Interviewer: The target is tRNA pseudouridine synthase A, from bacteria.
Target sequence: MRNIKLVLEYDGTNFCGWQWQPKGRSIQGTLQDAIRRLLQKKTKITASGRTDAGVHALGQVANFYTESSLGVNSIRLGLNSYLPRDVVVLHVEEADAGFHARYDARRRKYRYIISKRPRAIGWQFAWYCKYALDLERIRAAAAHLVGQHTFSAFCKPRKNESHYLCKVEKIEWRETPDEILMGIEANRFLHHMVRIIVGTMVDVGREKMKPETVKAILESQDHSNAGSVAPAHGLFLENVYY
Starting binder: MSLRQLALRIFAFFDELLADDEEADELFHRMSKEFIAEQAKKFGLDRELSPEELAEFFREFEEFLRRFIEEVRRR

A model of the two together, with the target as the first chain:
């Protein structure tokens, strides 16, 4: 028995998300099928976190257990030979017996890409925002979200969520002539959390909302006060830290 | 059989068994890693265990499982 750790890249455009479902095309289902075909045994794979439908990954981490004696490079090449173009295994290593991709992760990093103009090439990988955005207002607003808070106002409500405490390490904003890029790191993220944060920051940047209102929303713990959920196709799971 | 091999089989089995109960799954992950670390001090991680050592391990693992079940029930 061995514990195998994967680092994954995927274009989420044509997936219903990470999580397997009875209908639809999932990242988990696609990977489990490739593992079954390579290793000739039905195998469960666990990710560091589930990504929603249409969300991309540059560095998703997953692990699975196997009796196979295949070397890690053979596993990488073999899995990639069975995988469709929109999923790639970037790295394979043998992990410690107790390594768990989800519970051992200390931080996750997401990237969000906003396009300032429509684009024919790469429209699947950035959200075109037609509004002019004031980045200094956005930075002022985003500063309120850094640190440890209850983020219930910035997630889709769930009946079974045990708590909403997250520690946001940092939020970075970069601007080029054609794009605005956000980077966000935290110990965990709630359902839709990054996309609601981006949607809220866009409302601030377009002057629909004052920067200081973001602090009031956070303290209200009321999801209805936050901005709209930003499109999935601008969002990338960039890295997972262990 | 070594403790490493025992741990791999235990983690693989309970990862599948507890997949649908996130709180129990996370609790088992934390408690079992601690239990295996304590067993490694006693037996070593990569050394072959004798039949007597295996019997001792499984007796202590049974006690560990009882503690785990009690913690799940407290919620």
The structures and outcomes we discuss are all computed, and no experiment has tested any of them. The first edit is Lys33Asp, on the binder's second helix. What does the lysine do there, and is the edit predicted to enhance binding?

Designer: The starting design is the parent here, and its Lys33 forms a salt bridge with the target's Asp104. The Lys33Asp variant is not predicted to enhance binding; it is expected to reduce it by a large margin. The model no longer settles on a placement for Asp33 against the target. A likely reason is charge: an acid now sits where a base was facing an acid.

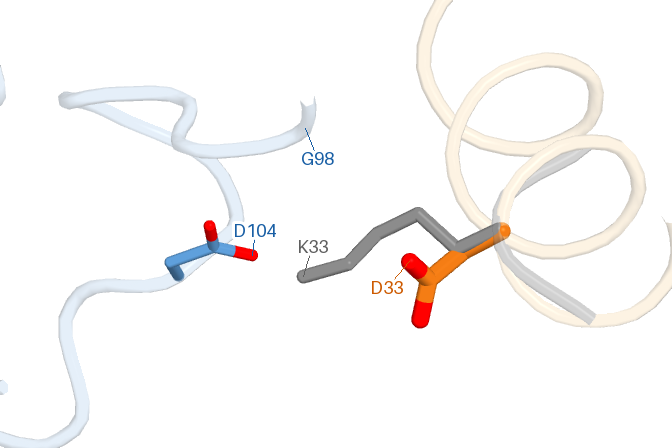
Lys33Asp modelled onto the parent's pose, with the old side chain in gray, the new one in orange and the target's Gly98 and Asp104 in blue. Here and below, any dashes link polar atoms that lie close in one sampled model; the text follows the consensus of the predictions, so the two can differ.

Interviewer: The next round has Lys33Asn at the same place. The parent is unchanged, so the lysine still pairs with the target's Asp104. Is the variant predicted to bind less well than the parent?

Designer: Yes, much less well, according to the prediction. Asn33 only grazes the target's Gly98, and the whole binder shifts in its pose. Asparagine is polar but uncharged, so it probably can't replace the lysine's attraction to Asp104.

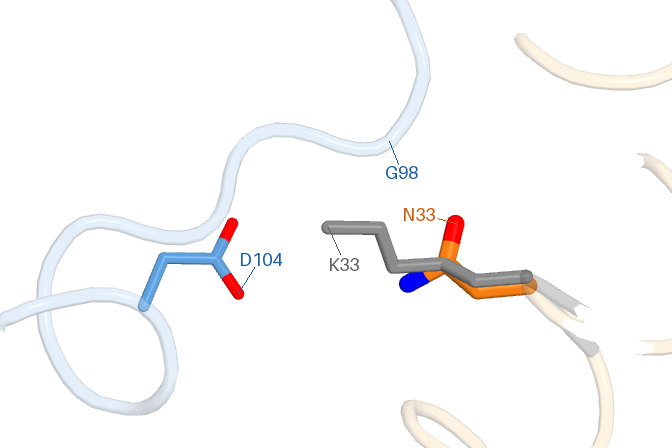
Lys33Asn, shown with the target's Gly98 and Asp104.

Interviewer: Now the first helix, and Arg9Tyr. What does the arginine hold, and how does the edit alter the predicted recognition of the target?

Designer: Arg9 makes a salt bridge with the target's Glu67. With tyrosine, predicted recognition is about the same, so the parent stays. Tyr9 forms a hydrogen bond to Glu67 and also rests against the target's Met1. Those contacts may make up for the lost charge pair, since tyrosine offers both a polar group and an aromatic ring.

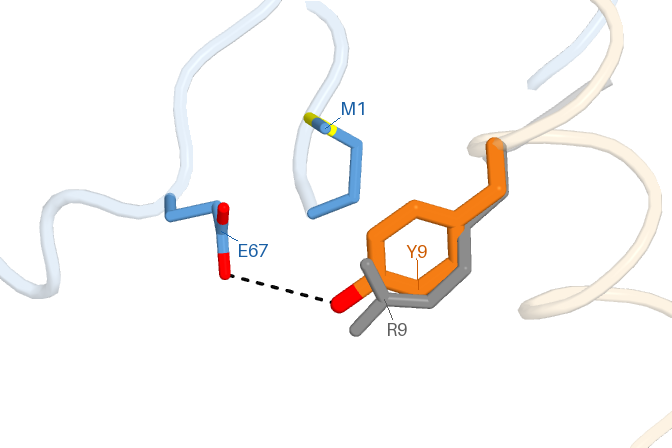
Arg9Tyr, shown with the target's Met1 and Glu67.

Interviewer: Right beside it on that helix is Leu8, and the edit is Leu8Ala. What is the leucine touching, and is alanine predicted to enhance binding?

Designer: Leu8 lies against the target's Met1, Arg2, Tyr65 and Ala97. The prediction is that alanine reduces binding, plainly though not drastically. Ala8 keeps only Met1. Elsewhere, the binder's Arg4 gains a salt bridge with the target's Asp96, while Glu22 no longer packs against Arg102. The simplest inference is size: alanine is too small to cover the greasy surface that leucine covers.

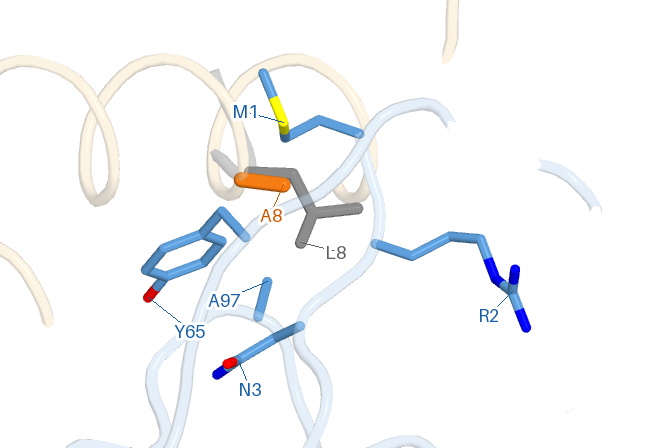
Leu8Ala, shown with the target's Met1, Arg2, Asn3, Tyr65 and Ala97.

Interviewer: This round pairs two edits, Phe11Leu on the first helix and Glu23Asp on the second. What do the old residues do, and is the double variant predicted to bind less well than the parent?

Designer: Phe11 packs against the target's Tyr65, Ala97 and Gly98, while Glu23 has just a glancing contact with Ser162. The pair is indeed predicted to bind less well, by a clear margin. Leu11 holds on to Ala97 alone, and Asp23 finds nothing steady. Asp15 and Glu22 pick up new contacts, with the target's Tyr65 and Arg50, yet the variant still falls behind. Losing the aromatic ring may well matter, but with two edits at once neither can be blamed with certainty.

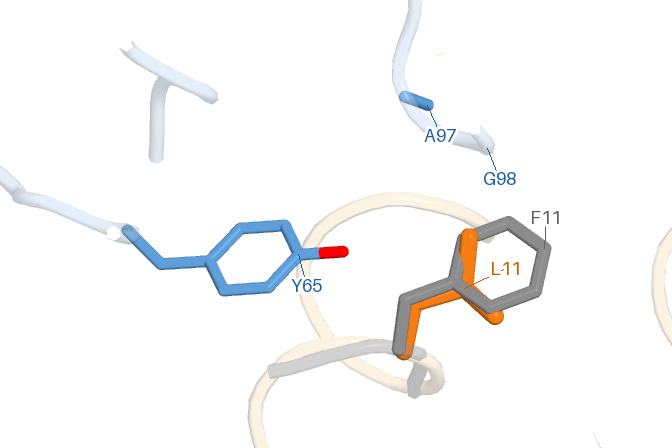
Phe11Leu, shown with the target's Tyr65, Ala97 and Gly98.

Interviewer: Then comes Asp25Ser, on the second helix. What is the aspartate's role, and how does serine alter the predicted recognition of the target?

Designer: Asp25 hydrogen-bonds to the target's Tyr103 and packs against it. Recognition is predicted to improve, and clearly, so Asp25Ser is carried forward and this variant becomes the parent. Ser25 keeps both contacts with Tyr103, so the position itself doesn't reveal the gain. Around it, Gln5 now hydrogen-bonds to the backbone of the target's Met1, Arg9 packs on Met1, and Asp15 reaches Thr46, though Leu8 and Ala12 each give up a contact. Perhaps a small, neutral side chain is easier to settle against a tyrosine than a charged one.

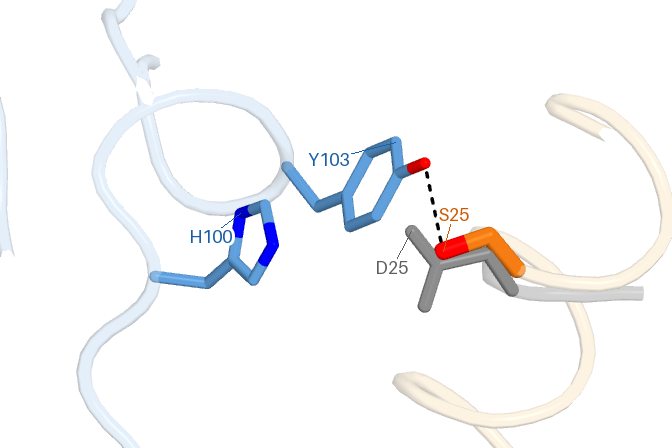
Asp25Ser, shown with the target's His100 and Tyr103.

Interviewer: With serine at 25 in the parent, Leu8 is edited again, this time to methionine: Leu8Met. What does the leucine touch now, and is the edit predicted to enhance binding?

Designer: In this parent Leu8 packs on the target's Met1, Tyr65 and Ala97. Methionine isn't predicted to enhance binding; it is expected to reduce it. That is odd at first sight, because Met8 reaches all three and adds Arg2 and Asn3. Its neighbours lose out, however: Gln5 and Arg9 drop their contacts with the target's Met1, and Phe11 comes away from Tyr65. The contacts show a trade, but they don't settle why it is a poor one.

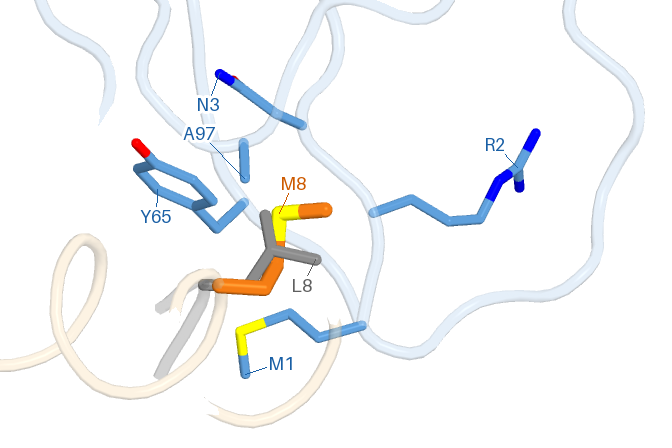
Leu8Met, shown with the target's Met1, Arg2, Asn3, Tyr65 and Ala97.

Interviewer: Phe11 returns too, with Phe11Arg. It still sits on the target's Tyr65, Ala97 and Gly98. Is the arginine variant predicted to bind less well than the parent?

Designer: Yes, it is predicted to bind far less well. Arg11 stays against Tyr65 but leaves Ala97 and Gly98. Asp15 swaps its hydrogen bonds to the target's Thr46 and His100 for one to Tyr65, and Leu8 picks up Asn3. A long, charged side chain is probably a poor substitute for an aromatic ring on a mostly nonpolar patch.

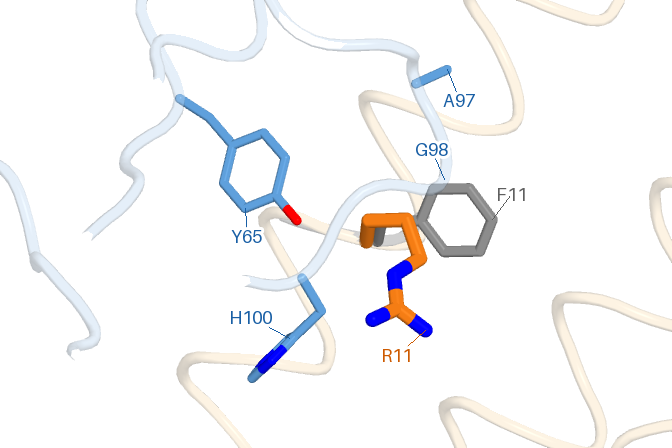
Phe11Arg, shown with the target's Tyr65, Ala97, Gly98 and His100.

Interviewer: Another double follows: Gln5Phe on the first helix with Glu22Gln at the start of the second. What is at stake, and how do the edits alter predicted recognition?

Designer: Gln5 hydrogen-bonds to the backbone of the target's Met1, and Glu22 forms a salt bridge with Arg102. Predicted recognition worsens sharply. Phe5 has no steady contact, Gln22 merely brushes Arg102 and Tyr103, and Arg9 slips off Met1. Glutamine has no charge to offer Arg102, and phenylalanine's side chain can't hydrogen-bond as glutamine's did. Either loss could contribute, and the round doesn't separate them.

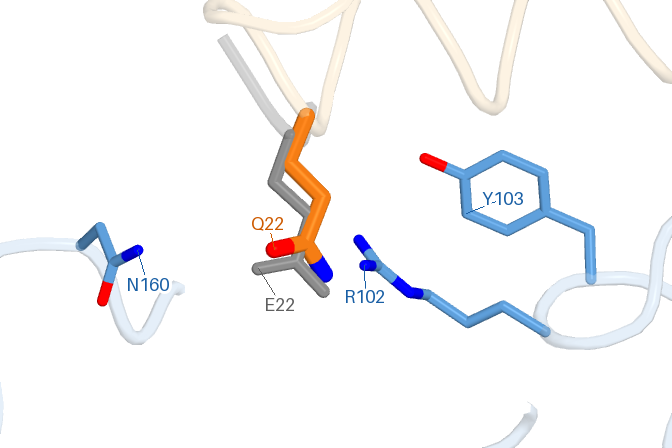
Glu22Gln, shown with the target's Arg102, Tyr103 and Asn160.

Interviewer: Next, Asp15Ser near the end of the first helix, together with His29Ser on the second. What do the old residues contribute, and is the pair predicted to enhance binding?

Designer: Asp15 hydrogen-bonds to the target's Thr46 and His100. His29 packs on His100 and Tyr103 and hydrogen-bonds to Asp104. The double edit is predicted to reduce binding severely, and the model can't place either serine with confidence. Serine is polar but small, so it may not reach what the larger side chains reach. Which replacement hurts more is unknown.

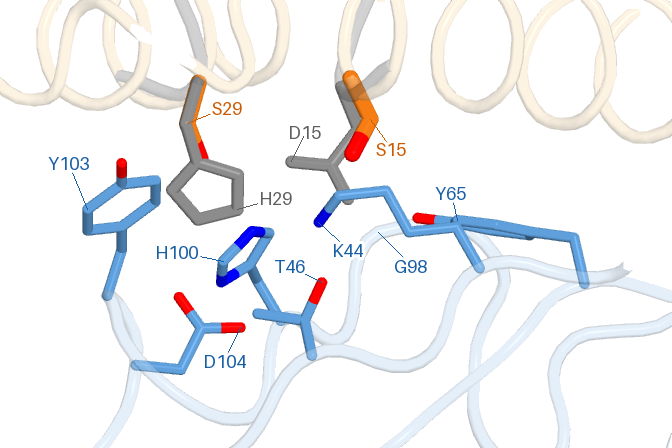
His29Ser and Asp15Ser modelled onto the parent's pose, with the target's Lys44, Thr46, Tyr65, Gly98, His100, Tyr103 and Asp104.

Interviewer: The edit now is Glu26Lys, on the second helix. The glutamate packs against the target's Tyr103. With its charge reversed, is the variant predicted to bind less well than the parent?

Designer: No, it is expected to bind about as well, so the parent stands. Lys26 lies against Tyr103 just as Glu26 does. The inference is that this spot uses the bulk of the side chain more than its charge.

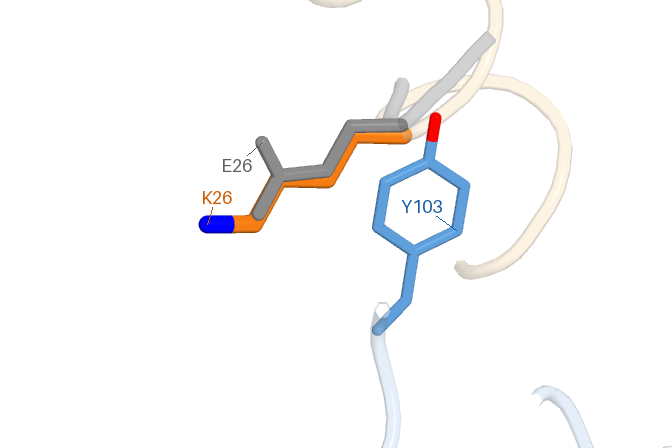
Glu26Lys, shown with the target's Tyr103.

Interviewer: Positions 15 and 29 come up together again, as Asp15Thr and His29Ile. The parent still has Asp15 bonded to the target's Thr46 and His100, and His29 on His100, Tyr103 and Asp104. How does this pair alter predicted recognition?

Designer: Recognition worsens in the prediction, plainly but less severely than with the two serines. Thr15 only skims Thr46, Tyr65 and His100, and Ile29 keeps His100 alone. Some contacts appear elsewhere, such as Glu22 with the target's Arg50, while Gln5, Arg9 and Ser25 each lose one. Isoleucine has bulk, but its side chain can't hydrogen-bond to Asp104, which may be part of the cost. The two edits remain entangled.

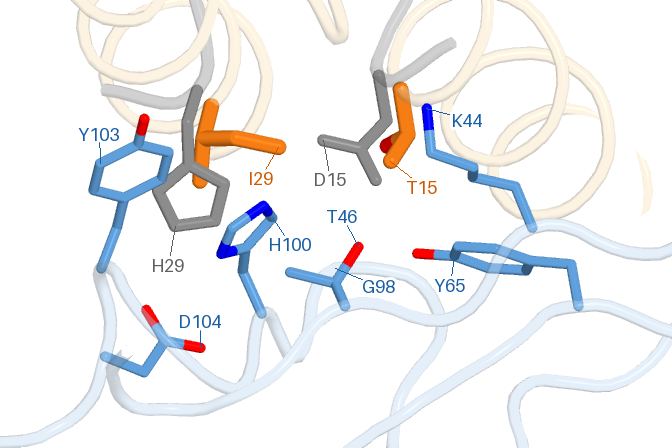
His29Ile and Asp15Thr, shown with the target's Lys44, Thr46, Tyr65, Gly98, His100, Tyr103 and Asp104.

Interviewer: Back to Leu8, with Leu8Ser. The leucine packs on the target's Met1, Tyr65 and Ala97. Is serine predicted to enhance binding?

Designer: No, the model has it reducing binding by a wide margin. Ser8 stays near Met1 and hydrogen-bonds to its backbone, but loses Tyr65 and Ala97, and Gln5 gives up its own bond to that backbone. A small polar side chain seems a poor match for a nonpolar surface, even when it finds a hydrogen bond.

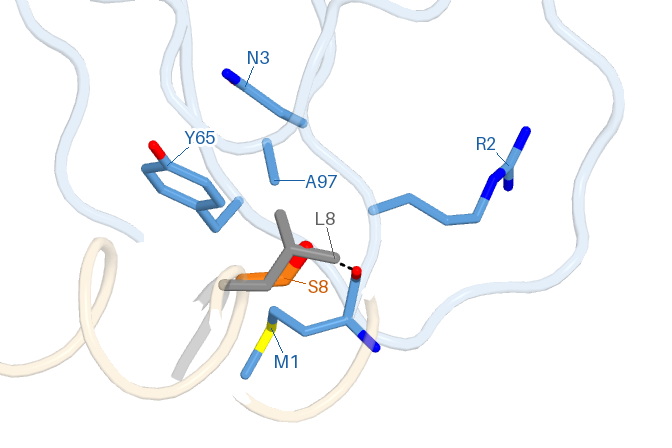
Leu8Ser, shown with the target's Met1, Arg2, Asn3, Tyr65 and Ala97.

Interviewer: Position 26 again, now Glu26Met. The glutamate's partner is the target's Tyr103, as before. Is the variant predicted to bind less well than the parent?

Designer: No, it is predicted to bind about as well, and the parent is kept. Met26 also packs on Tyr103, although Arg9 lets go of the target's Met1. Acidic, basic and nonpolar side chains all appear to serve here, perhaps because each is long enough to lie on the tyrosine.

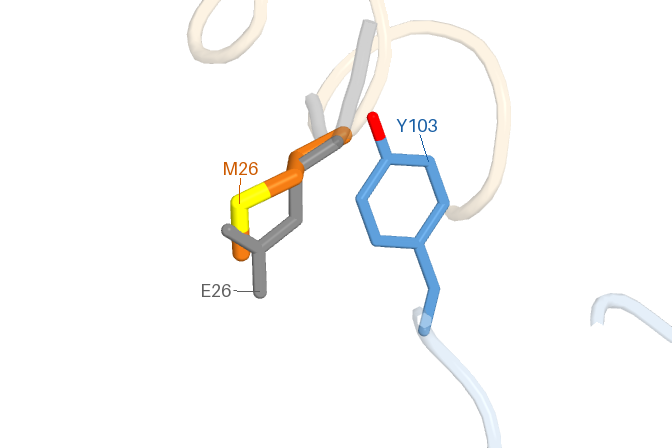
Glu26Met, shown with the target's Tyr103.

Interviewer: Two edits on the second helix now, Glu22Pro and Lys33Arg. What do the originals do, and how is predicted recognition altered?

Designer: Glu22 pairs with the target's Arg102. Lys33 pairs with Asp104 and, in this parent, also packs on Gly98. Recognition is predicted to worsen greatly, with no dependable placement for either new residue. Proline brings no charge for Arg102, which is one plausible cause. Arginine keeps lysine's positive charge, so its share of the damage is unclear.

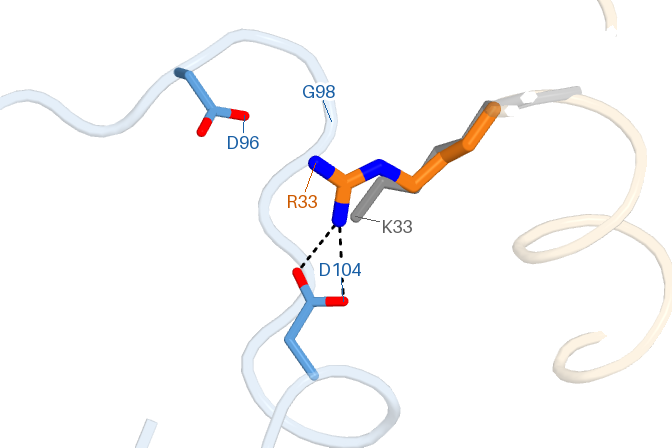
Lys33Arg, shown with the target's Asp96, Gly98 and Asp104.

Interviewer: The first helix next: Gln5Arg with Phe11Tyr. Gln5 bonds to the backbone of the target's Met1, and Phe11 packs on Tyr65, Ala97 and Gly98. Is the pair predicted to enhance binding?

Designer: No, it's predicted to reduce binding, by a clear margin. Tyr11 keeps every one of phenylalanine's partners, while Arg5 has no steady contact and Arg9 leaves Met1. The extra hydroxyl may sit badly on a nonpolar patch, but the contacts don't show that, and the change at position 5 could equally be responsible.

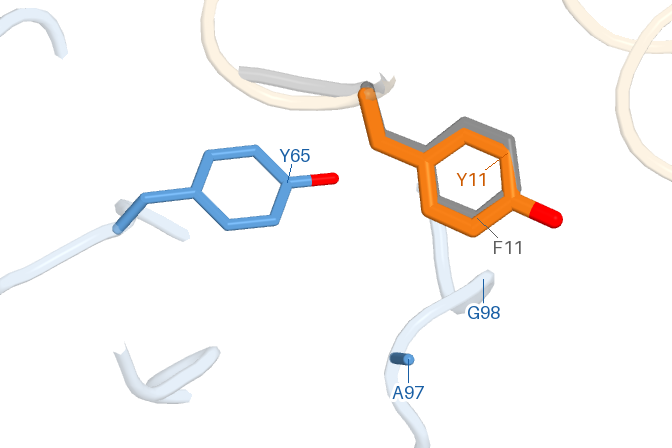
Phe11Tyr, shown with the target's Tyr65, Ala97 and Gly98.

Interviewer: Now Ser32Ala, on the second helix, with Leu45Tyr, in a loop further along. Do the old residues touch the target, and is the variant predicted to bind less well than the parent?

Designer: Neither has a steady contact. The variant is predicted to bind better, by a clear margin, so both edits are carried forward into a new parent. Tyr45 hydrogen-bonds to the target's Asp96, whereas Ala32 still touches nothing. Leu8 regains Arg2 and Ala12 regains Met1, while Gln5, Arg9 and Asp15 each lose a contact. Tyrosine can offer a hydrogen bond that leucine's side chain can't, so it is the likelier contributor, but alanine's part was never tested alone.

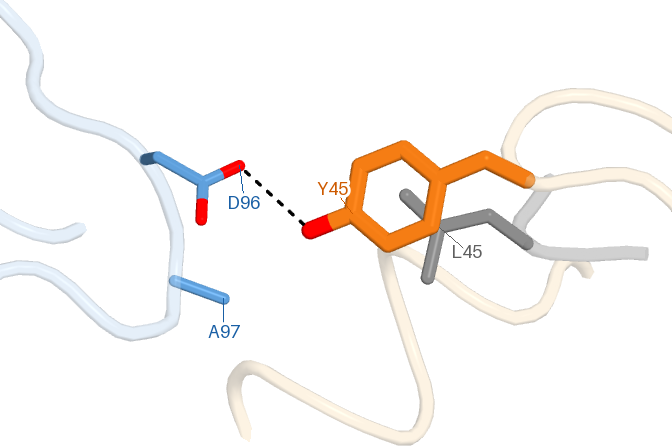
Leu45Tyr, shown with the target's Asp96 and Ala97.

Interviewer: On that parent, the edits are Leu8Ile and Glu22Asp. Leu8 packs on the target's Met1, Arg2, Tyr65 and Ala97, and Glu22 both packs on Arg102 and forms a salt bridge with it. How is predicted recognition altered?

Designer: It worsens, plainly, in the model's view, so the parent is kept. Ile8 holds all of leucine's partners and adds Asn3. Asp22 keeps the salt bridge but no longer packs on Arg102, perhaps because it is shorter. Phe11 also loses Tyr65, and Ala12 loses Met1. The two edits can't be told apart here.

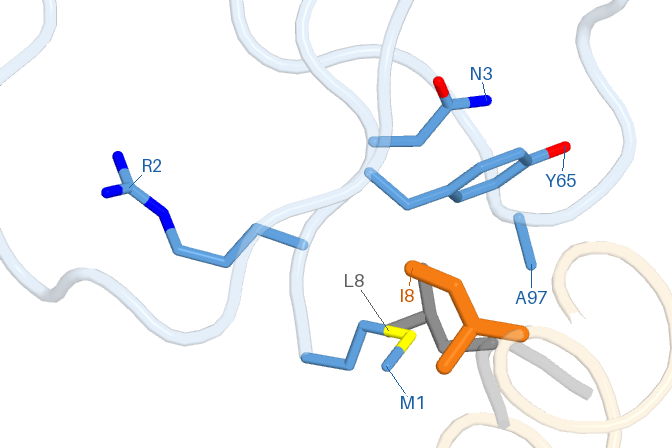
Leu8Ile, shown with the target's Met1, Arg2, Asn3, Tyr65 and Ala97.

Interviewer: So which design stands at the end?

Designer: The one carrying Asp25Ser, Ser32Ala and Leu45Tyr. It is predicted to bind far better than the starting design, with a confidently modelled interface.
Final binder: MSLRQLALRIFAFFDELLADDEEASELFHRMAKEFIAEQAKKFGYDRELSPEELAEFFREFEEFLRRFIEEVRRR

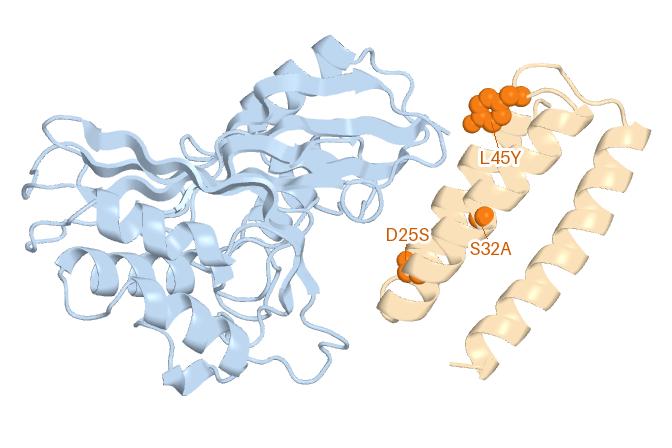
The whole final complex, with the target in pale blue, the binder in pale orange, and the side chains that differ from the start as orange spheres.

Interviewer: What does this target want from a binder?

Designer: The predictions favor a nonpolar core on the first helix. Position 8 wants leucine: alanine and serine seem too small, and methionine also loses despite its wider reach. Isoleucine was tried only alongside another edit. Position 11 favors phenylalanine. Arginine is strongly disfavored there, and leucine and tyrosine fell short only in pairs.

Around that core, charge should match. Position 33 appears to need a positive charge facing the target's Asp104, and lysine is the safe choice, since aspartate and asparagine both fare badly in the predictions and arginine was never isolated. Position 22 appears to want glutamate for Arg102, though every test there was a double. Asp15 and His29 look worth keeping for their polar contacts, with the same caution.

Tyr103 accepts a small, neutral serine at position 25 and various long side chains at 26. Position 9 tolerates arginine or tyrosine. Tyrosine at 45, reaching Asp96, looks useful, though it arrived with alanine at 32. Above all, the predictions favor avoiding small or charged residues on the nonpolar patch and an acid facing Asp104. They also warn against judging an edit by its own contacts alone: several kept or widened theirs, and those variants were still predicted to bind less well.